Interviewer: The target is a DUF501 domain-containing protein from Thermotogaceae: MEGVLFEDVLIIERQIGRKPLGVRRVVLRCEHNFPVVIENECEIDGKPFPTLFWLVCPKLCREISRLEQLGWISRFEKIINEDPDFERAYIDAHLQVRELRDKVVRNEGARQILSRLGTGGIRNLRTVKCLHLHVADRLAGVKNPVGEMVLQMIDRPFCEGDRILCRELRA

The starting antibody Fv, numbered sequentially along each chain, is: VH: QVQLVQSGAEVKKPGASVKVSCKASGYTFTNYAMNWVRQAPGQGLEWMGDISESPDLIQYDKKFQGRVTMTRDTSISTAYMELSRLRSDDTAVYYCARTIFFLRLRSSMDVWGQGTTVTVSS VL: DIQMTQSPSFLSASVGDRVTITCRASQGIFLLLAWYQQKPEKAPKRLIYAASIRASGVPSRFSGSGSGTEFTLTISSLQPEDFATYYCQQYRSFTSTFGQGTKLEIK

Folding the sequences together gives this model.
């Protein structure tokens, strides 16, 4: 299991534009060795934080935001409501995150709150909230059908050639 | 600039073999699968197989199983397709085309080589 | 194997016409379908991926729709450079398959 370096925390802060709440580990790095997905603490000072996996790659976040602007959140919600096999896979993905998150939370009150929530704090498991959440889960190994579809809809998910966005974040 | 540049045209007799190369540039070669697609004169596109990952993961269409060999040399970003025991109906244009193959994700073919014409005649 | 069936095989049309080409999959492929344009003696060029997303540089007159097993490519106002052969392709399975093609000819 890859640990968290001090340099990683600084880069992640610059990637997301604020201090990270509590980075447990870097789950995935790009070919240029920058964080793409991190695993977060889901409890800070007894308070629950329902987002276990966080997408931090600026390139991938930009591509996903473009799909959101094209209305894909609503289109995936329609697929979930109309396709029973897709719905079953999607609900199973929420339950998988619930199980993973339960392992990292020690406060019983926080655990009880989080046990009622899907990934990212989603209450109605037929809604999507945002696409970034599901992509982070899929890249972390959760069998999330929305995340998988979004990744397969992105033409160039990672930096190529001379334009490596995160190189400017080291300094 | 992402590019796929294929080797030149080939004329072969029935029973011979042909090996077509496809040199990639402008991207991380090992993040993509290389597909081979052929097109006989006046006909549609026919997927032959792909090669991806390290060590190589290779998949052939059943029609070509036993006659086709796909290889690659990652040190020079080059993929190869060899077709043996050629027949006249193997006369076609042979294309390479890339698809992303990251974390077992699949994609469409976004960049194609220019094609290599292989003519099989006695 | 997932079979892809295009219709029509041939389409004759005039500049300015609205053209619709359909593609049917033998089993569900969700949104994992691409459309390609091929001009004589040229490599195919990707127009649409993920059923409805235009590839970079593709004119807005090209649009794709559909999911599951039924898919449509629409050219809203045909231009002289659009006379070509069009192929759909599924990429849900590792054994990628193409439709038979639709040749779009000038009337």
């Amino acid at each position: 299991m890859e640990g968290v370096l001090f340099e990683d925390v600084l880069i992640i802060e610059r990637q997301i534009g604020r201090k990270p709440l509590g980075v447990r580990r870097v789950v995935l790095r790009c070919e240029h060795n920058f964080p793409v997905v991190i695993e977060n603490e889901c409890e800070i000072d007894g308070k629950p934080f329902p987002t276990l996996f966080w997408l931090v790659c600026p390139k991938l976040c930009r591509e996903i935001s473009r799909l959101e602007q094209l209305g894909w959140i609503s289109r995936f919600e329609k697929i979930i409501n109309e396709d029973p096999d897709f719905e079953r896979a999607y609900i199973d993905a929420h339950l998988q995150v619930r199980e993973l998150r339960d392992k990292v939370v020690r406060n019983e009150g926080a655990r009880q709150i989080l046990s009622r929530l899907g990934t990212g704090g989603i209450r109605n498991l037929r809604t999507v909230k945002c696409l970034h959440l599901h992509v982070a889960d899929r890249l972390a190994g959760v069998k999330n059908p929305v995340g998988e579809m979004v990744l397969q809809m992105i033409d160039r998910p990672f930096c190529e050639g001379d334009r490596i966005l995160c190189r400017e974040l080291r300094a | 600039q992402v590019q796929l540049v294929q080797s030149g045209a080939e004329v072969k007799k029935p029973g011979a073999s042909v090996k077509v190369s496809c040199k990639a540039s402008g991207y991380t070669f090992t993040n993509y699968a290389m597909n081979w697609v052929r097109q006989a004169p006046g006909q549609g596109l026919e997927w032959m197989g792909d090669i991806s990952e390290s060590p190589d993961l290779i998949q052939y269409d059943k029609k070509f199983q036993g006659r086709v060999t796909m290889t690659r040399d990652t040190s020079i970003s080059t993929a190869y397709m060899e077709l043996s025991r050629l027949r006249s109906d193997d006369t076609a244009v042979y294309y390479c085309a890339r698809t992303i193959f990251f974390l077992r994700l699949r994609s469409s073919m976004d960049v194609w080589g220019q094609g290599t014409t292989v003519t099989v005649s006695s | 194997d997932i079979q892809m069936t295009q219709s029509p095989s041939f389409l004759s049309a005039s500049v300015g016409d609205r053209v619709t080409i359909t593609c049917r999959a033998s089993q569900g492929i969700f949104l994992l379908l691409a459309w390609y344009q091929q001009k004589p003696e040229k490599a195919p060029k990707r127009l649409i991926y993920a059923a409805s997303i235009r590839a970079s540089g593709v004119p807005s007159r090209f649009s794709g729709s559909g999911s599951g097993t039924e898919f449509t490519l629409t050219i809203s106002s045909l231009q002289p450079e659009d006379f070509a052969t069009y192929y759909c392709q599924q990429y849900r399975s590792f054994t990628s398959t193409f439709g038979q093609g639709t040749k779009l000819e000038i009337k």

Designer: All structures and binding effects here are computed predictions, not measurements.

Interviewer: What happens with heavy tyrosine 32 to valine, heavy arginine 98 to tyrosine and light serine 52 to valine?

Designer: The mutant scores about level, so the start remains the working design. A like-charge pairing with target Arg156 disappears and light Val52 meets target Trp72, but lost hydrogen bonds to target Glu31 and Glu160 may offset that.

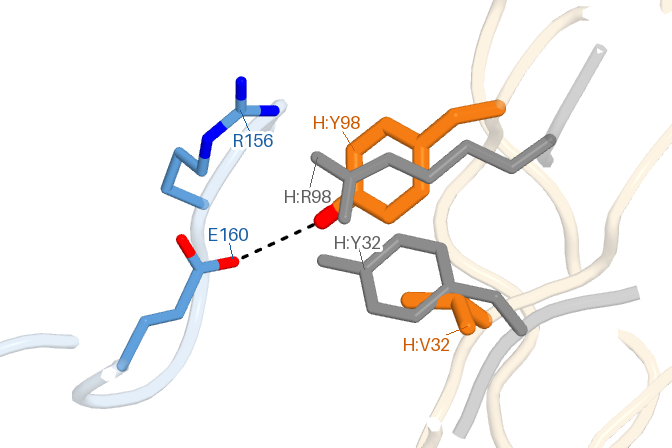
Heavy arginine 98 to tyrosine and tyrosine 32 to valine, old side chains gray and new orange, with target Arg156 and Glu160 in blue. Here and below, any dashes link polar atoms that lie close in one sampled model; the text follows the consensus of the predictions, so the two can differ.

Interviewer: And heavy isoleucine 100 to arginine?

Designer: It is predicted to stabilize the complex and is kept. Arginine still rests against target Pro157 and adds a salt bridge to target Glu160. That charge pairing plausibly outweighs heavy Thr28 losing contact with target Glu31.

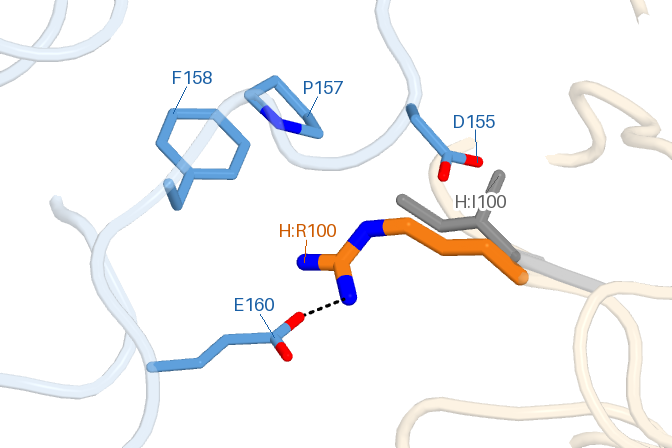
Heavy isoleucine 100 to arginine, with target Pro157 and Glu160.

Interviewer: What about heavy leucine 105 to threonine?

Designer: The modelled interface deteriorates, so leucine stays. It lies against target Glu148, Leu151 and Gln152, whereas the shorter, polar threonine misses Leu151. Losing that hydrophobic contact may be responsible, though the heavy Arg100 salt bridge also goes.

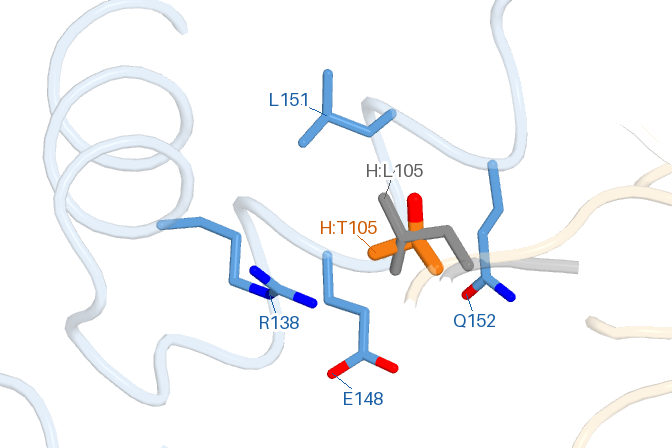
Heavy leucine 105 to threonine, with target Glu148, Leu151 and Gln152.

Interviewer: Light leucine 32 to tyrosine?

Designer: It scores below the working design and is dropped. Tyrosine keeps contact with target Met149 and Gln152 and adds a hydrogen bond to target Glu148. However, heavy-chain hydrogen bonds to target Glu31 and Glu160 vanish, suggesting that the larger ring shifts the antibody.

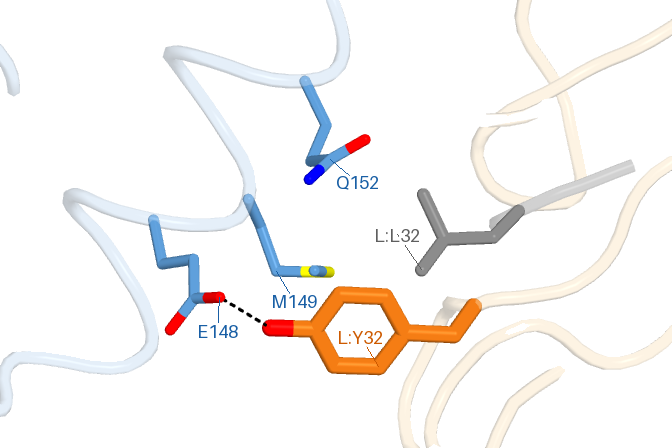
Light leucine 32 to tyrosine, with target Glu148, Met149 and Gln152.

Interviewer: And light leucine 32 to valine?

Designer: This is predicted to be tolerated, without gain, so leucine remains. Both touch target Met149 and Gln152, so a modest aliphatic side chain seems sufficient. Heavy Arg100 trades its salt bridge for hydrogen bonds to the target backbone, suggesting that the bridge is replaceable.

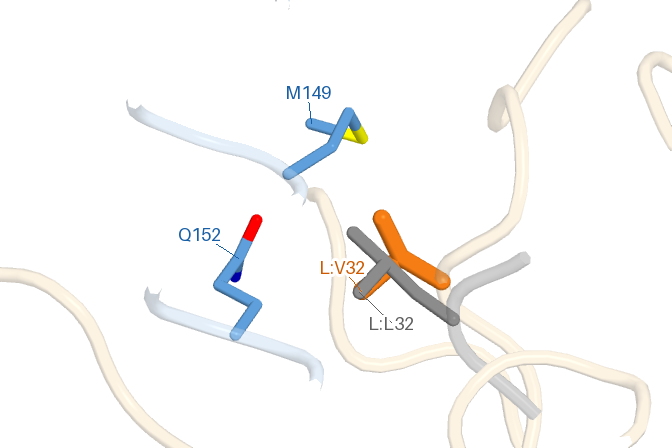
Light leucine 32 to valine, with target Met149 and Gln152.

Interviewer: How does heavy tyrosine 32 to lysine fare?

Designer: It is predicted to be damaging and is discarded. Tyrosine's hydrogen bond to target Glu160 goes, as does the heavy Arg100 salt bridge, and lysine finds no lasting partner. The earlier mutant with valine here also lacks that hydrogen bond yet holds level, so the added positive charge may matter.

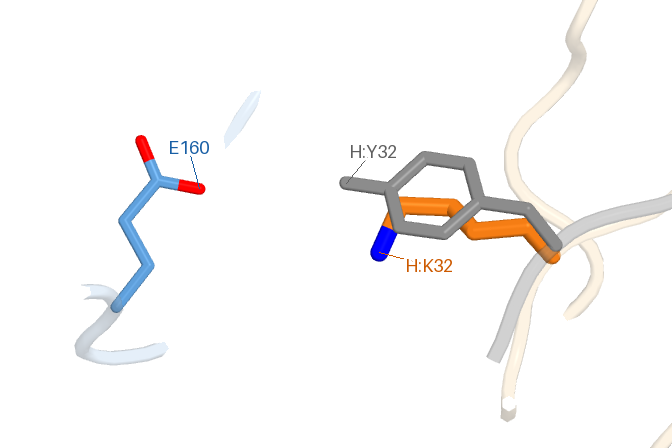
Heavy tyrosine 32 to lysine, with target Glu160.

Interviewer: Heavy serine 107 to tyrosine?

Designer: The modelled interface improves, and this becomes the working design. Serine has no stable target contact, while tyrosine reaches target Leu151 and Gln152 and hydrogen-bonds to that leucine's backbone. A ring with a polar tip seems well suited to this helix end.

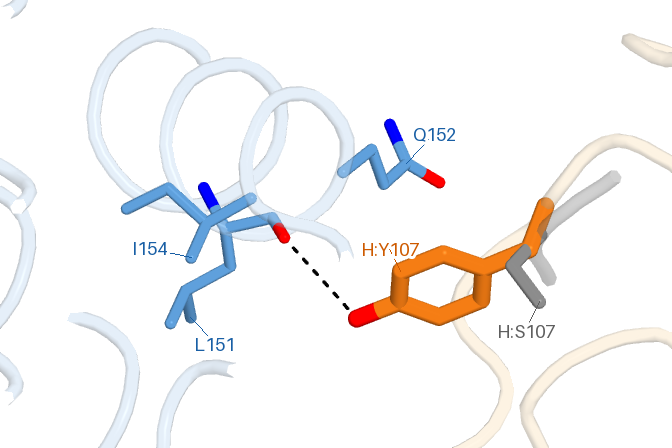
Heavy serine 107 to tyrosine, with target Leu151 and Gln152.

Interviewer: What of heavy arginine 100 to tyrosine, heavy phenylalanine 102 to isoleucine and light serine 52 to leucine?

Designer: Together they score about the same and are not adopted. Heavy Tyr100 still touches target Pro157 but lacks arginine's polar bonds, and heavy Ile102 cedes target Leu139 to heavy Leu103. New contact between light Leu52 and target Trp72 may compensate.

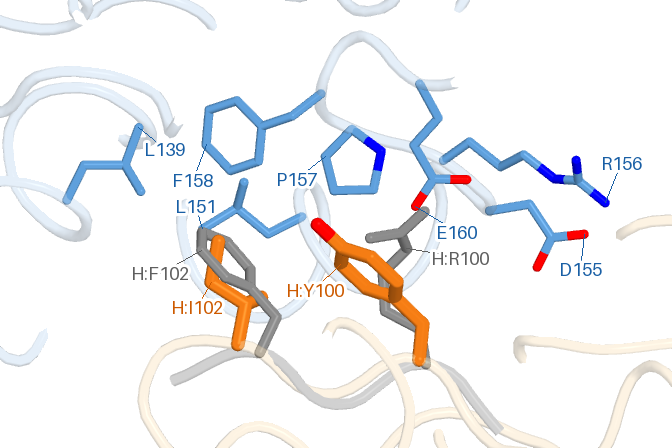
Heavy arginine 100 to tyrosine and phenylalanine 102 to isoleucine, with target Leu139, Pro157, Phe158 and Glu160.

Interviewer: And heavy arginine 100 to leucine, phenylalanine 101 to tyrosine and leucine 105 to threonine?

Designer: They are predicted to destabilize the complex greatly, so none stays. Heavy Leu100 cannot make arginine's bonds to target Asp155 and Glu160. Heavy Thr105 gains a hydrogen bond to target Arg138 but again misses target Leu151, and neither ring at heavy 101 engages the target. Threonine probably contributes, given its result alone.

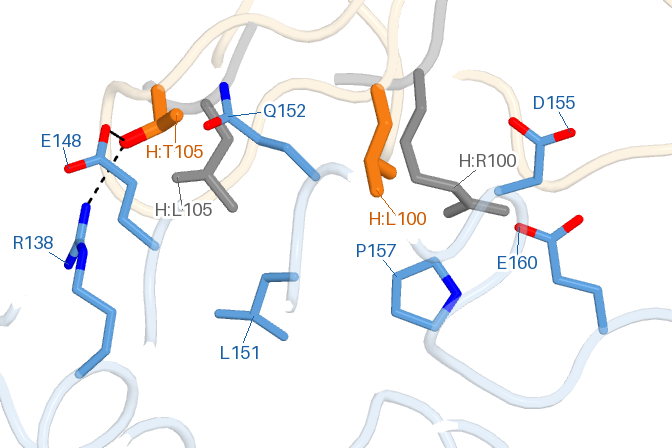
Heavy leucine 105 to threonine and arginine 100 to leucine, with target Arg138, Leu151 and Glu160.

Interviewer: Heavy arginine 100 to leucine, with heavy phenylalanine 102 to leucine and light isoleucine 53 to glutamine?

Designer: That combination is predicted to be neutral, leaving the working design unchanged. Arginine's polar bonds go, and heavy Leu102 retains only target Phe158. Possibly balancing this, light Gln53 hydrogen-bonds to target Arg66 while still touching target Met153, and heavy Asp110 pairs with target Arg156.

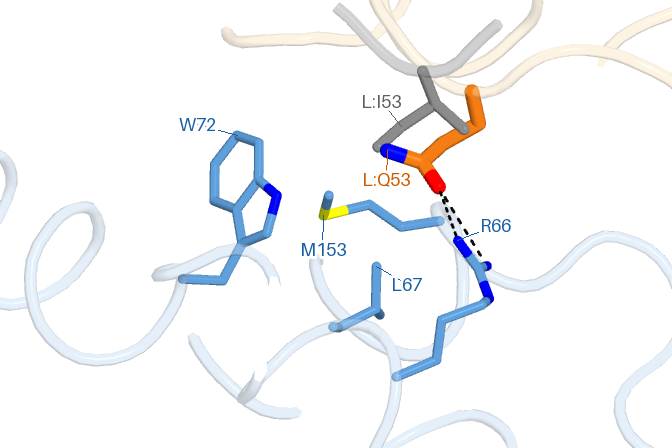
Light isoleucine 53 to glutamine, with target Arg66 and Met153.

Interviewer: What does heavy asparagine 31 to arginine do?

Designer: It scores about level and is set aside. Asparagine only grazes target Glu31, whereas arginine forms salt bridges with target Glu31 and Glu160. These contacts don't explain the flat result, though charge pairs often barely repay the cost of shedding water.

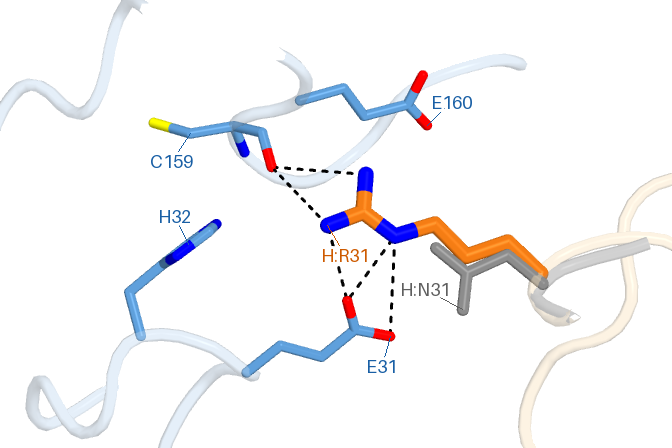
Heavy asparagine 31 to arginine, with target Glu31 and Glu160.

Interviewer: Heavy arginine 100 to proline, heavy leucine 105 to threonine and light phenylalanine 30 to isoleucine?

Designer: The modelled interface deteriorates sharply, and the mutant is dropped. Heavy Pro100 touches target Pro157 and Phe158 but loses arginine's polar bonds, and heavy Thr105 hardly reaches the target. Those losses may dominate, even as light Ile30 extends contact from target Phe86 to target Ile79 and Met149.

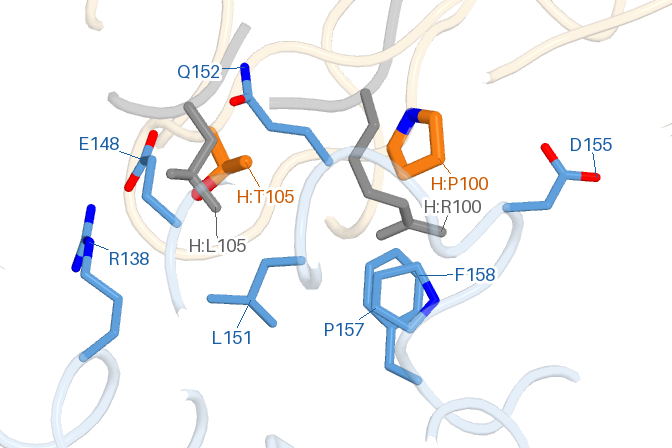
Heavy leucine 105 to threonine and arginine 100 to proline, with target Leu151, Pro157 and Phe158.

Interviewer: How about heavy asparagine 31 to arginine, light phenylalanine 30 to isoleucine and light arginine 92 to lysine?

Designer: The set is predicted to be advantageous, and all three carry forward. Heavy Arg31 forms a salt bridge with target Glu31. Light Ile30 keeps target Phe86 and adds target Met149, while light Leu31 gains target Phe76. Light 92 has no persistent contact either way. Better hydrophobic fit may help, but no single change can take the credit.

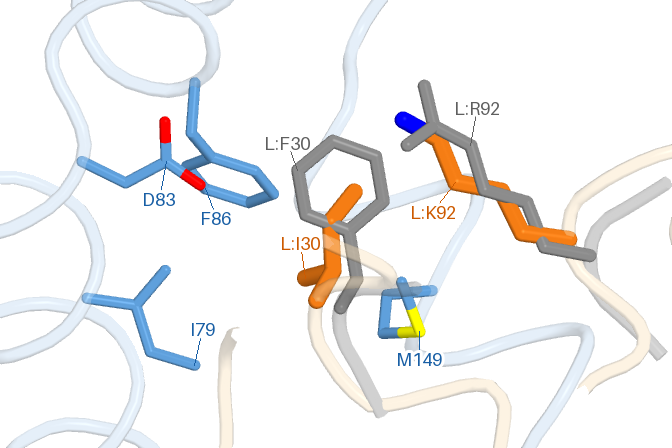
Light phenylalanine 30 to isoleucine and arginine 92 to lysine, with target Phe86 and Met149.

Interviewer: Heavy leucine 105 to tyrosine?

Designer: It scores far below the working design, so leucine stays. Tyrosine preserves leucine's partners and adds a hydrogen bond to target Arg138, so the contacts leave the drop unexplained. The ring may be too bulky here.

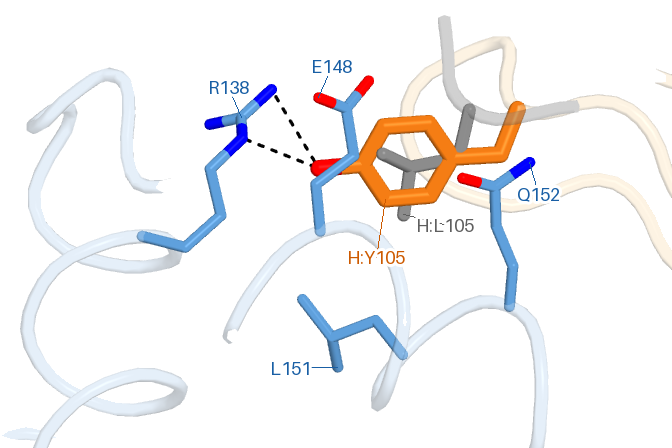
Heavy leucine 105 to tyrosine, with target Arg138, Glu148, Leu151 and Gln152.

Interviewer: And heavy leucine 103 to aspartate?

Designer: The change is predicted to be tolerated but no better, and is not kept. Leucine only brushes target Arg138 and Leu139, while aspartate makes a salt bridge and a backbone hydrogen bond with that arginine. Stripping water from the charges may cancel the gain.

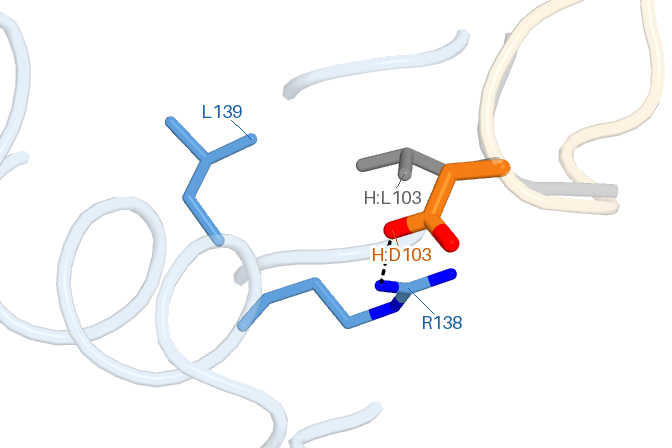
Heavy leucine 103 to aspartate, with target Arg138 and Leu139.

Interviewer: Heavy arginine 31 to glutamine?

Designer: The modelled interface holds steady, and arginine remains. A hydrogen bond replaces the salt bridge to target Glu31, suggesting that charge is optional here.

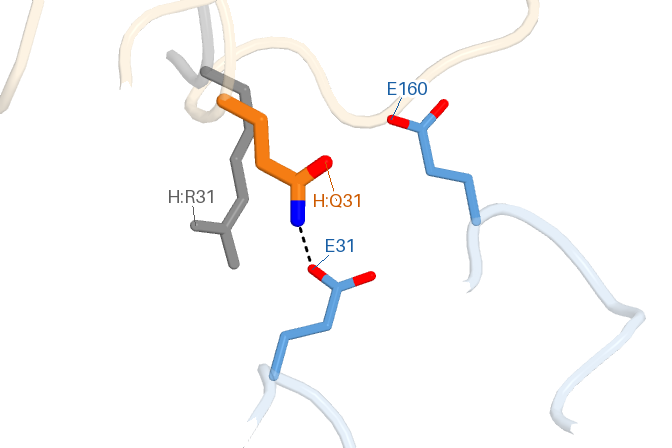
Heavy arginine 31 to glutamine, with target Glu31 and Glu160.

Interviewer: Which design comes out best?

Designer: The one with heavy Arg31, Arg100 and Tyr107 and light Ile30 and Lys92. It scores far above the start, with a confidently predicted interface: VH: QVQLVQSGAEVKKPGASVKVSCKASGYTFTRYAMNWVRQAPGQGLEWMGDISESPDLIQYDKKFQGRVTMTRDTSISTAYMELSRLRSDDTAVYYCARTRFFLRLRYSMDVWGQGTTVTVSS VL: DIQMTQSPSFLSASVGDRVTITCRASQGIILLLAWYQQKPEKAPKRLIYAASIRASGVPSRFSGSGSGTEFTLTISSLQPEDFATYYCQQYKSFTSTFGQGTKLEIK

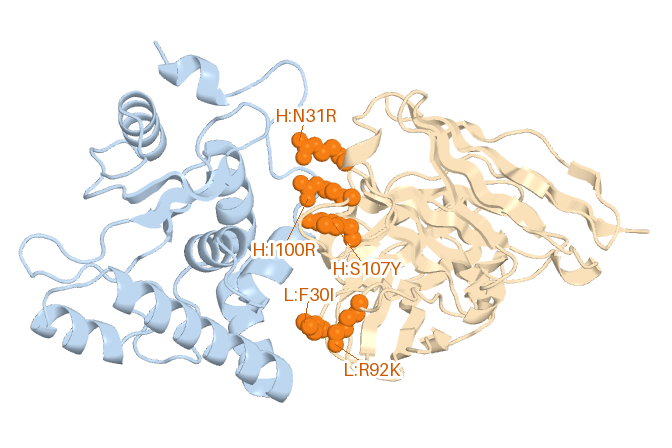
The final complex, target pale blue and antibody pale orange, with changed side chains as orange spheres.

Interviewer: What does this target want from a binder?

Designer: The predictions favor well-sized hydrophobic side chains along the target helix from Glu148 to Met153: leucine at heavy 105, leucine or valine at light 32, and tyrosine at heavy 107, which also bonds to the backbone. Light Ile30 and Leu31 cover the neighbouring aromatic patch, and heavy Phe102 meets target Leu139 and Phe158. Light Arg46 and Tyr49 contact target Asp155, though neither is varied.

Arginine is favored over isoleucine at heavy 100, beside target Pro157, although its salt bridge is absent from the final model. Heavy 31 accepts several polar residues. The predictions argue against threonine or tyrosine at heavy 105, tyrosine at light 32 and lysine at heavy 32, and against assuming that an extra polar bond improves the interface.